The target is a Sel1 repeat family protein from Gammaproteobacteria, and this sequence may be just one domain of it: MISFRTILTSCFLLFSFALQADFEEGEEANRKGDRATAFKEFQAASQAGDTRAYSKLGSMYLYGLGTETNYPMAYVWFALGMQAGDRYAERFRDTAAAAMPLEQIRHAEELLSEYQAKLGLPEPASK

The site is mostly helical. It includes an aromatic and aliphatic patch around L62, Y63 and F92, a stretch of small side chains at T95, A98 and A99, and charged residues such as K56, R91 and D94.

The binder is a 65-residue minibinder that starts as: MTPKEKAFHPIRIYVAMYKEELRQAPTGPKSAAQVIAEFEGDLDYLSDMLSPDDIAFARREFAKP

Folding the sequences together gives this model.
């Protein structure tokens, strides 16, 4: 028997299904080694607010998976992952920071603020 | 930097951070066992993103003196 809650959320579930499909498609592509597809799907999931995609994008930028290596963007996405509760993200954010001169780190922090605003997230405590 | 150096650069940095913590362990805030466990846990976390060859490279670099 379908619950009243399941019926009431049918329109919401169609929207949520699209969000879940992006992340799940990214994970499937990644398992198959299709890094270009994985990157695009994780990008879409992150734009839709799926926080599970944040550290996936961080890793892809850090190691050049499906995209060119980009240390400022790796820094940004791992920092967002930290803010979303990914306990592994801090070490990898620090790895990206160690690969950049100070001016690039400052640029990455400006980008982080822009992404936090776009995603409706408060800035993390200064460290 | 060569394309090869670019591809392995962040792995070398990540490993070097753990090797420095391991070197500091006798007097540092973390025990050697804790540092090694964290290194292995991070590699396990990365195993769905990095190839087995990349994981093996990281372990070889960590084992170097």
């Amino acid at each position: 028997m379908i619950s009243f809650r399941t019926i009431l959320t049918s329109c919401f579930l169609l929207f949520s299904f699209a969000l879940q499909a992006d992340f799940e498609e990214g994970e499937e592509a990644n398992r198959k080694g299709d890094r270009a597809t994985a990157f695009k799907e994780f990008q879409a999931a992150s734009q839709a607010g799926d926080t599970r995609a944040y550290s996936k994008l961080g890793s892809m930028y850090l190691y050049g998976l499906g995209t060119e290596t980009n240390y400022p963007m790796a820094y940004v996405w791992f920092a967002l992952g930290m803010q979303a509760g990914d306990r592994y993200a801090e070490r990898f954010r620090d790895t990206a920071a160690a690969a950049m001169p100070l001016e690039q780190i400052r640029h990455a922090e400006e980008l982080l603020s822009e992404y936090q605003a776009k995603l409706g997230l408060p800035e993390p405590a200064s460290k | 930097m060569t394309p090869k150096e670019k591809a392995f650069h962040p792995i070398r940095i990540y490993v070097a951070m753990y090797k420095e913590e391991l070197r500091q362990a006798p007097t540092g805030p973390k025990s050697a066992a804790q540092v090694i466990a964290e290194f292995e846990g991070d590699l396990d976390y990365l195993s769905d993103m990095l190839s087995p060859d990349d994981i093996a490279f990281a372990r070889r670099e960590f084992a170097k003196p």

Its first helix runs past target Y71, Y63, T95 and R91, while its second helix and the following loop cover F92 and the area around M60. All structures and binding effects here come from computation, with nothing measured. Each mutant is compared with the parent, meaning the best design so far, and mutated positions are always the binder's.

Assuming the binder acquires L to Y at position 46, the complex is predicted to be less stable. L46, on the second helix, packs against target Y63 and F92. The mutant has no reliable pose to inspect, but a larger, rigid ring may fit poorly between those two aromatics.

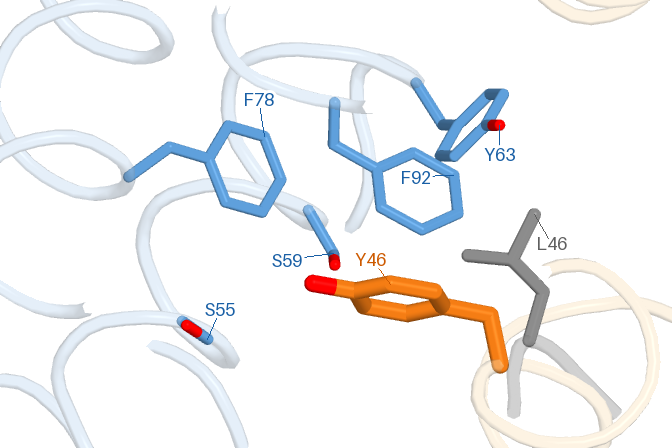
L to Y at position 46 near target Y63 and F92, with the old side chain gray, the new one orange and target residues blue. These views use one predicted model apiece and draw its polar contacts as dashes; the description keeps to bonds found in a majority of the models.

When D to N at position 48 is modeled, the complex is essentially unaffected. This loop aspartate forms a salt bridge with target K56 but also sits near the like-charged E27. Asparagine gives up both and only grazes target N30, so the lost attraction and repulsion may roughly cancel.

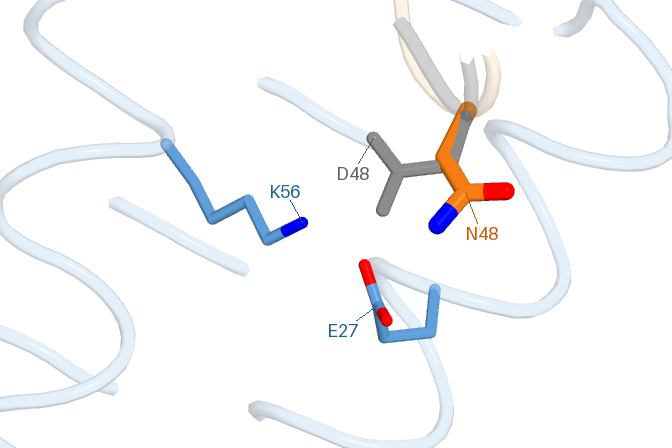
D to N at position 48, with target E27 and K56.

M to E at position 17 is predicted to reduce affinity. M17, on the first helix, lies against target D94 and T95. No dependable pose emerges for glutamate, though a negative charge beside D94 is a plausible liability.

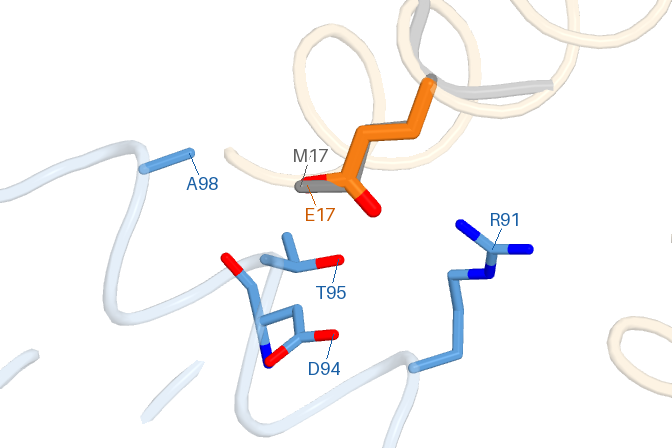
M to E at position 17, laid onto the parent's pose, with target R91, D94, T95 and A98.

With M to S at position 17, the complex should be about as stable as before, by prediction. Serine trades the methionine's packing for a hydrogen bond to target R91, and binder Y14 picks up contact with T95. Since a small polar residue is tolerated, glutamate's problem was probably its charge.

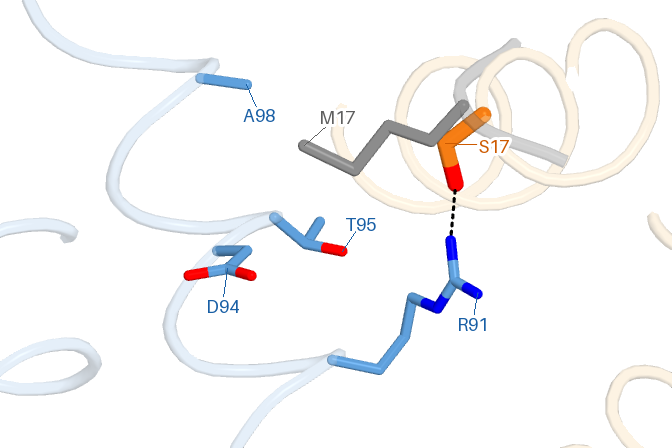
M to S at position 17, with target R91, D94, T95 and A98.

Modeling I to M at position 13 destabilizes the complex. I13, on the first helix, rests on target T95 and A99. The mutant's placement is uncertain, so I can only infer that this patch prefers a compact, branched side chain to a long, flexible one.

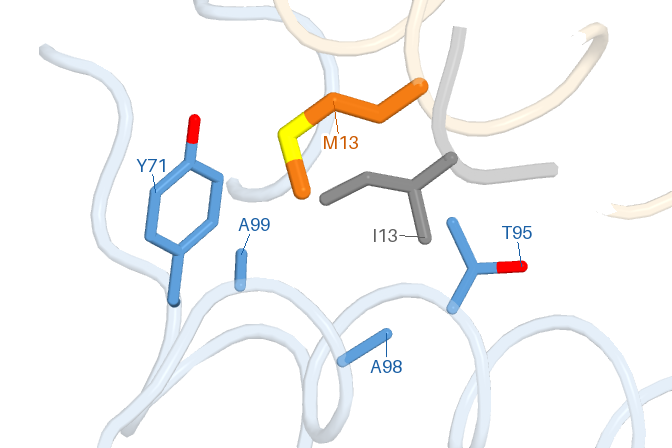
I to M at position 13, with target Y71, T95, A98 and A99.

M to Y at position 49 is expected to weaken binding. From the loop, M49 packs against target K56, S59, M60 and L65, while a backbone hydrogen bond links it to R35. Tyrosine yields no trustworthy pose, perhaps because a stiff ring cannot adapt to those neighbors as methionine does.

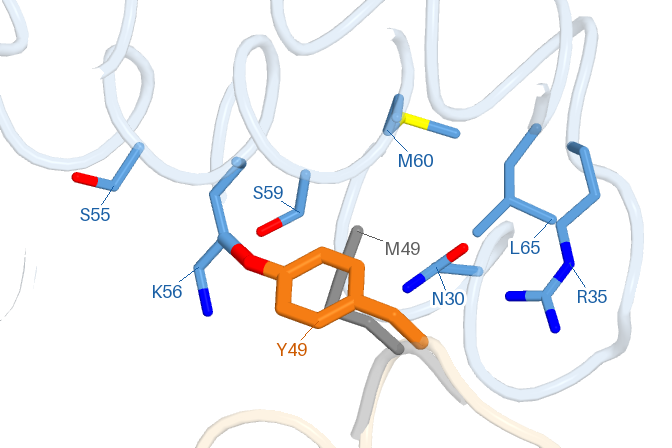
M to Y at position 49, with target residues including R35, K56, S59, M60 and L65.

If the binder takes H to L at position 9, the computed stability stays about the same. H9, on the first helix, packs against target Y71, whereas leucine hardly reaches it. The histidine contact seems to be worth little.

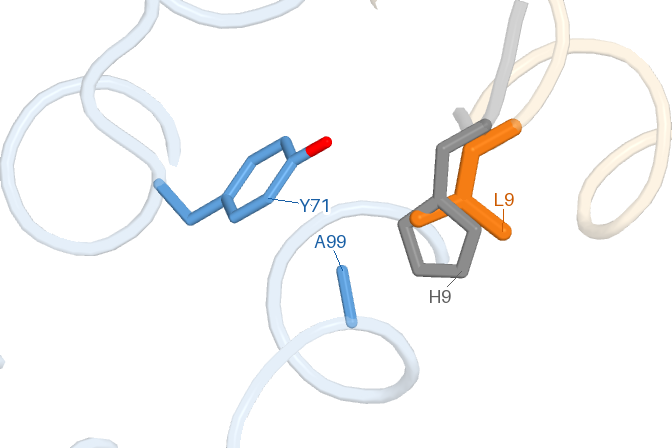
H to L at position 9, with target Y71 and A99.

When H to R at position 9 is modeled, the complex is stabilized. Arginine replaces the packing on target Y71 with a hydrogen bond, which suggests that a long side chain with a donor at its tip makes better use of this tyrosine. Binder M17 loses contact with T95, but the mutant still becomes the parent.

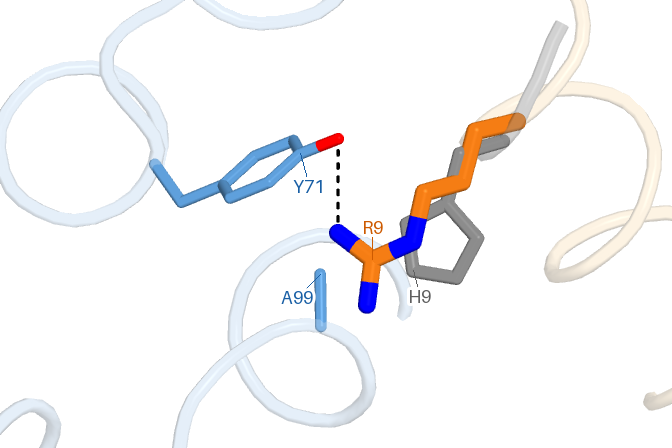
H to R at position 9, with target Y71 and A99.

R to M at position 9, compared with this new parent, is predicted to reduce affinity. Methionine loses the hydrogen bond and only brushes target Y71, and the return of binder M17 to T95 does not make up for it. Length without the polar tip appears insufficient.

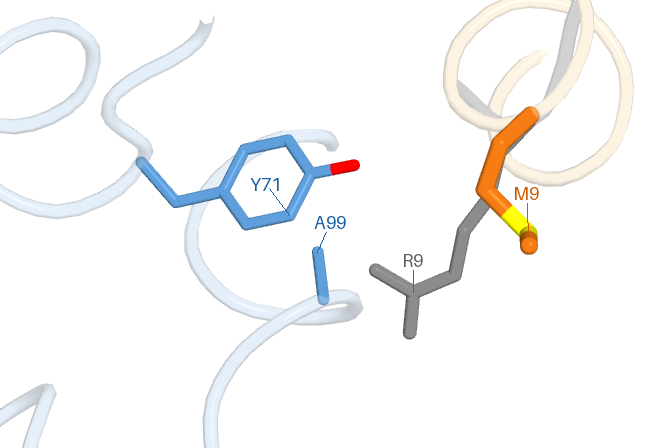
R to M at position 9, with target Y71 and A99.

Assuming I to Q at position 13, the complex is predicted to be far less stable. The parent's isoleucine covers target T95 and A99, and the mutant cannot be placed with confidence. Glutamine is both unbranched near the backbone and polar, probably a poor match for a surface rich in methyl groups.

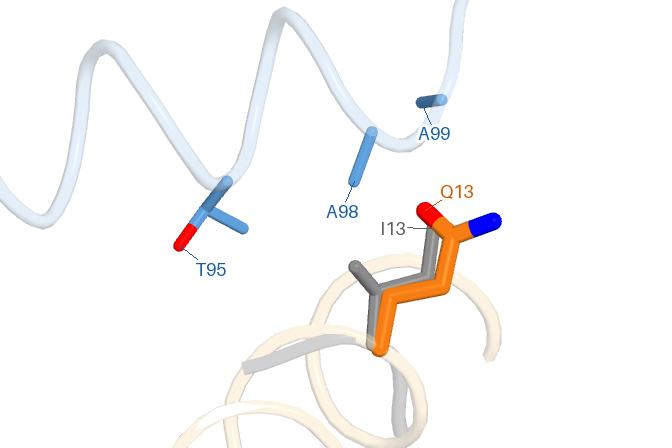
I to Q at position 13, with target T95, A98 and A99.

E to M at position 21 destabilizes the modeled complex. E21, on the first helix, forms a salt bridge with target R91, while methionine makes no consistent contact. Binder D42 pairs with R91 instead, and binder Y14 loses its packing on that arginine. The substitute bridge apparently does not repay those losses.

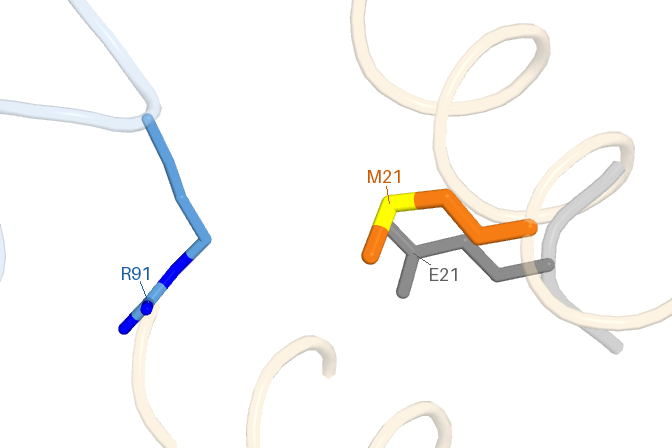
E to M at position 21, with target R91.

P to A at position 10 is predicted to preserve affinity. Both residues pack against target L62 and Y63 from the first helix, so the proline ring seems dispensable. Contacts also appear from binder K6 to T69, A7 to Y63 and M17 to T95, without a net benefit, and the parent keeps P10.

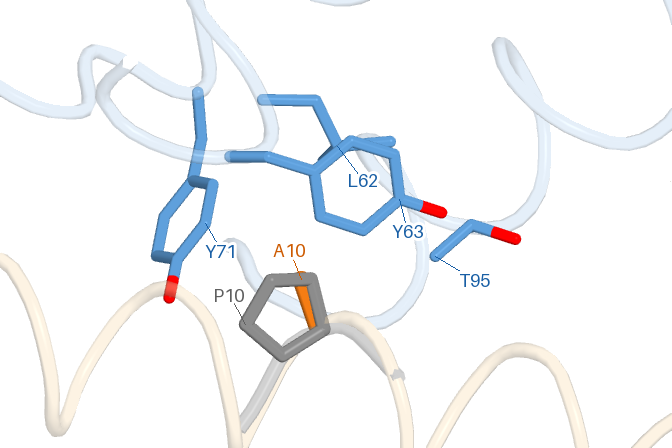
P to A at position 10, with target L62, Y63, Y71 and T95.

If I to M at position 13 is made in the parent carrying R9, the complex is expected to be far less stable. Methionine packs on target A98 and A99, leaving the T95 contact that isoleucine made. Binder M17 regains T95, but binder Y14 loses R91. The longer side chain may be unsettling how the helix sits.

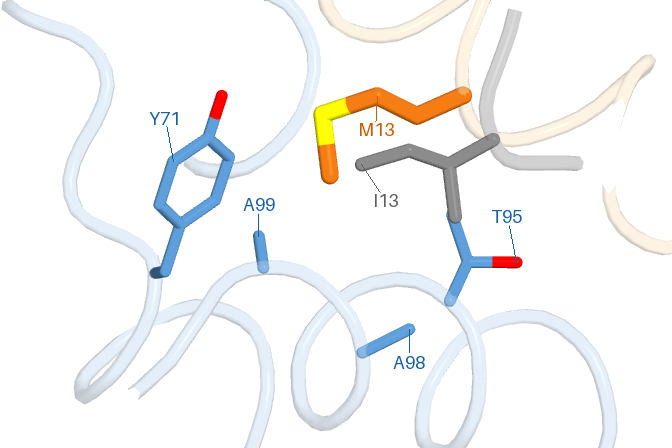
I to M at position 13, with target Y71, T95, A98 and A99.

When Y to L at position 14 is modeled, the complex is stabilized, and this mutant becomes the parent. Leucine packs against target R91 and F92 just as tyrosine did, and binder M17 recovers T95. With the same partners on either side, the contacts do not settle the reason, though a smaller side chain may let the first helix sit more snugly.

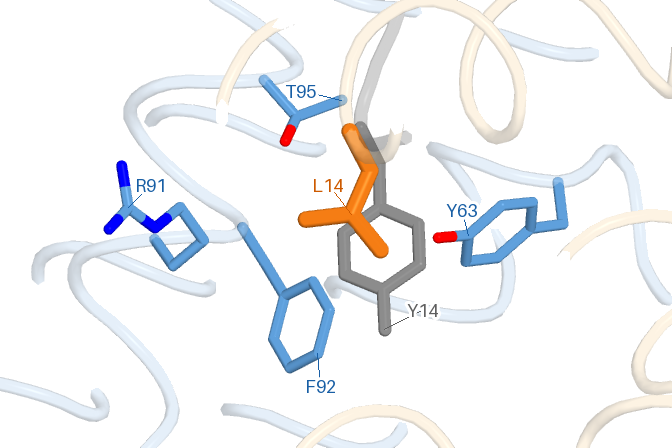
Y to L at position 14, with target Y63, R91, F92 and T95.

A to L at position 7 is predicted to enhance affinity. Near the start of the first helix, alanine scarcely reaches target Y63, whereas leucine packs against it, presumably burying more of the ring. The hydrogen bond from binder R9 to Y71, which comes and goes between models, is also regained. L7 is carried forward with R9 and L14.

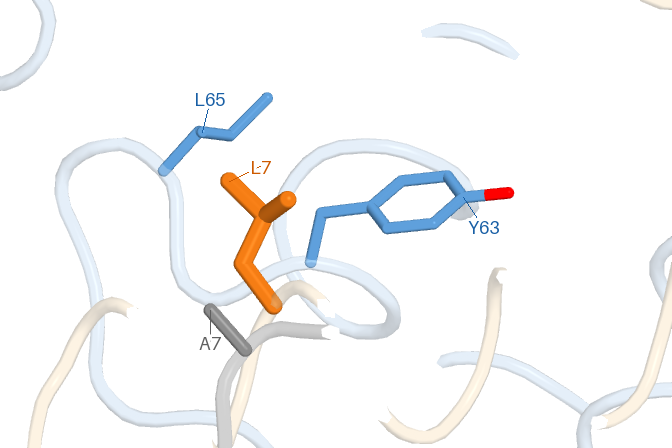
A to L at position 7, with target Y63 and L65.

With L to I at position 7, the complex is predicted to be about as stable as before. Isoleucine also packs on target Y63, although binder I11 loses its own contact there. Either branched side chain seems to cover the ring adequately, and the parent keeps leucine.

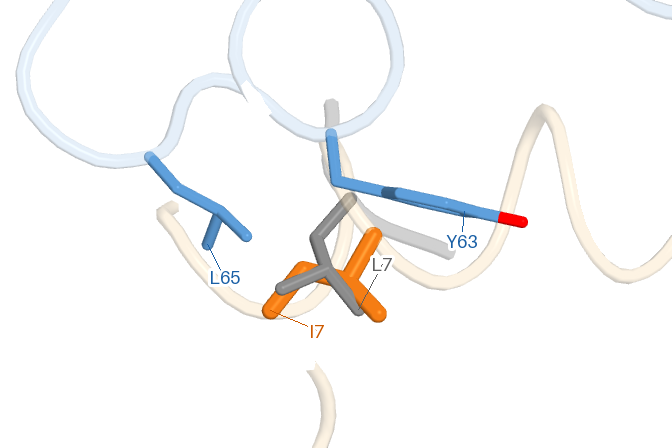
L to I at position 7, with target Y63 and L65.

Modeling R to L at position 9 destabilizes the complex. In this parent, R9 hydrogen bonds to target Y71 and to the backbone of A99, and also packs on A99. Leucine offers only packing on Y71, and contacts from binder I11 to Y63, M17 to T95 and Y45 to D86 fall away. Leucine could match histidine earlier, probably because neither made arginine's hydrogen bonds.

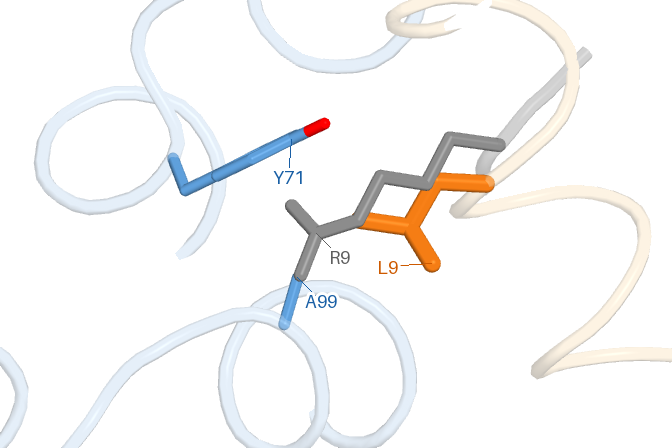
R to L at position 9, with target Y71 and A99.

E to S at position 38 is expected to preserve affinity. E38, on the second helix, only skims target R91, and serine makes no lasting contact. Unlike E21, this glutamate seems too peripheral to matter, and the parent is unchanged.

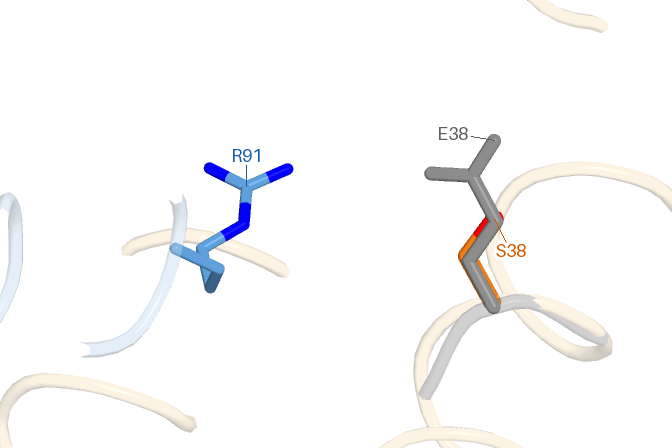
E to S at position 38, with target R91.

Assuming the binder acquires L to F at position 46, the complex is predicted to be less stable. Phenylalanine keeps leucine's contacts with target Y63 and F92 and adds S59, while binder D48 gains a backbone hydrogen bond to R35. Those additions do not explain the loss. Since tyrosine also fared worse here, I suspect the ring's bulk or shape more than tyrosine's hydroxyl.

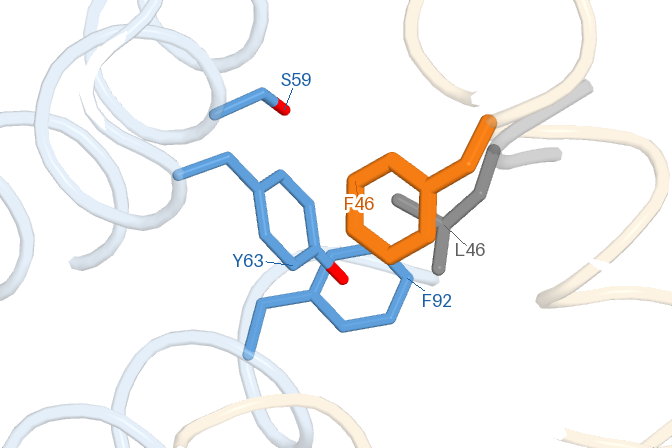
L to F at position 46, with target S59, Y63 and F92.

The best design overall carries H to R at position 9, Y to L at position 14 and A to L at position 7. It is predicted to bind far better than the starting design, with a confidently modeled interface.

Its sequence is: MTPKEKLFRPIRILVAMYKEELRQAPTGPKSAAQVIAEFEGDLDYLSDMLSPDDIAFARREFAKP

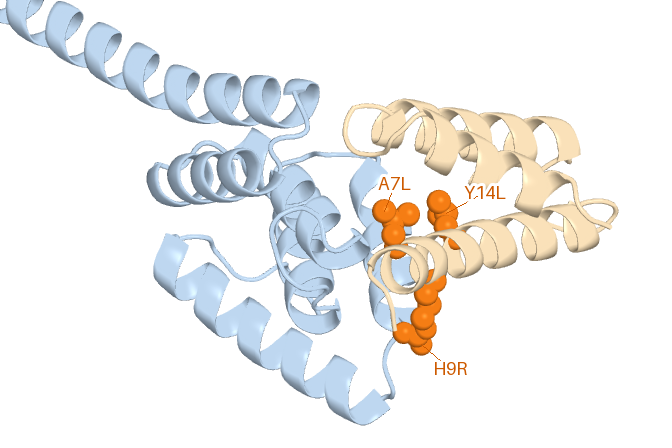
The whole final complex, with the target pale blue, the binder pale orange and the side chains that differ from the start as orange spheres.

For this target, the predictions favor compact aliphatic side chains against the aromatic patch. That means leucine or isoleucine at binder position 7 on target Y63, leucine at 14 on R91 and F92, and leucine at 46 on Y63 and F92. Position 13 does best with isoleucine over T95, A98 and A99, and position 49 with methionine against S59, M60 and L65. Binder I11 and L50 on Y63, and Y45 on D86, Y88 and F92, also contribute contacts but were never varied.

The favored polar anchors are arginine at 9, reaching target Y71 and the A99 backbone, and glutamate at 21, paired with R91. There is room for alanine at 10, serine at 17 or 38, and asparagine at 48, each tested singly. The predictions argue against aromatic rings at 46, tyrosine at 14 or 49, methionine or glutamine at 13, an acid at 17 beside target D94, and nonpolar replacements for either anchor.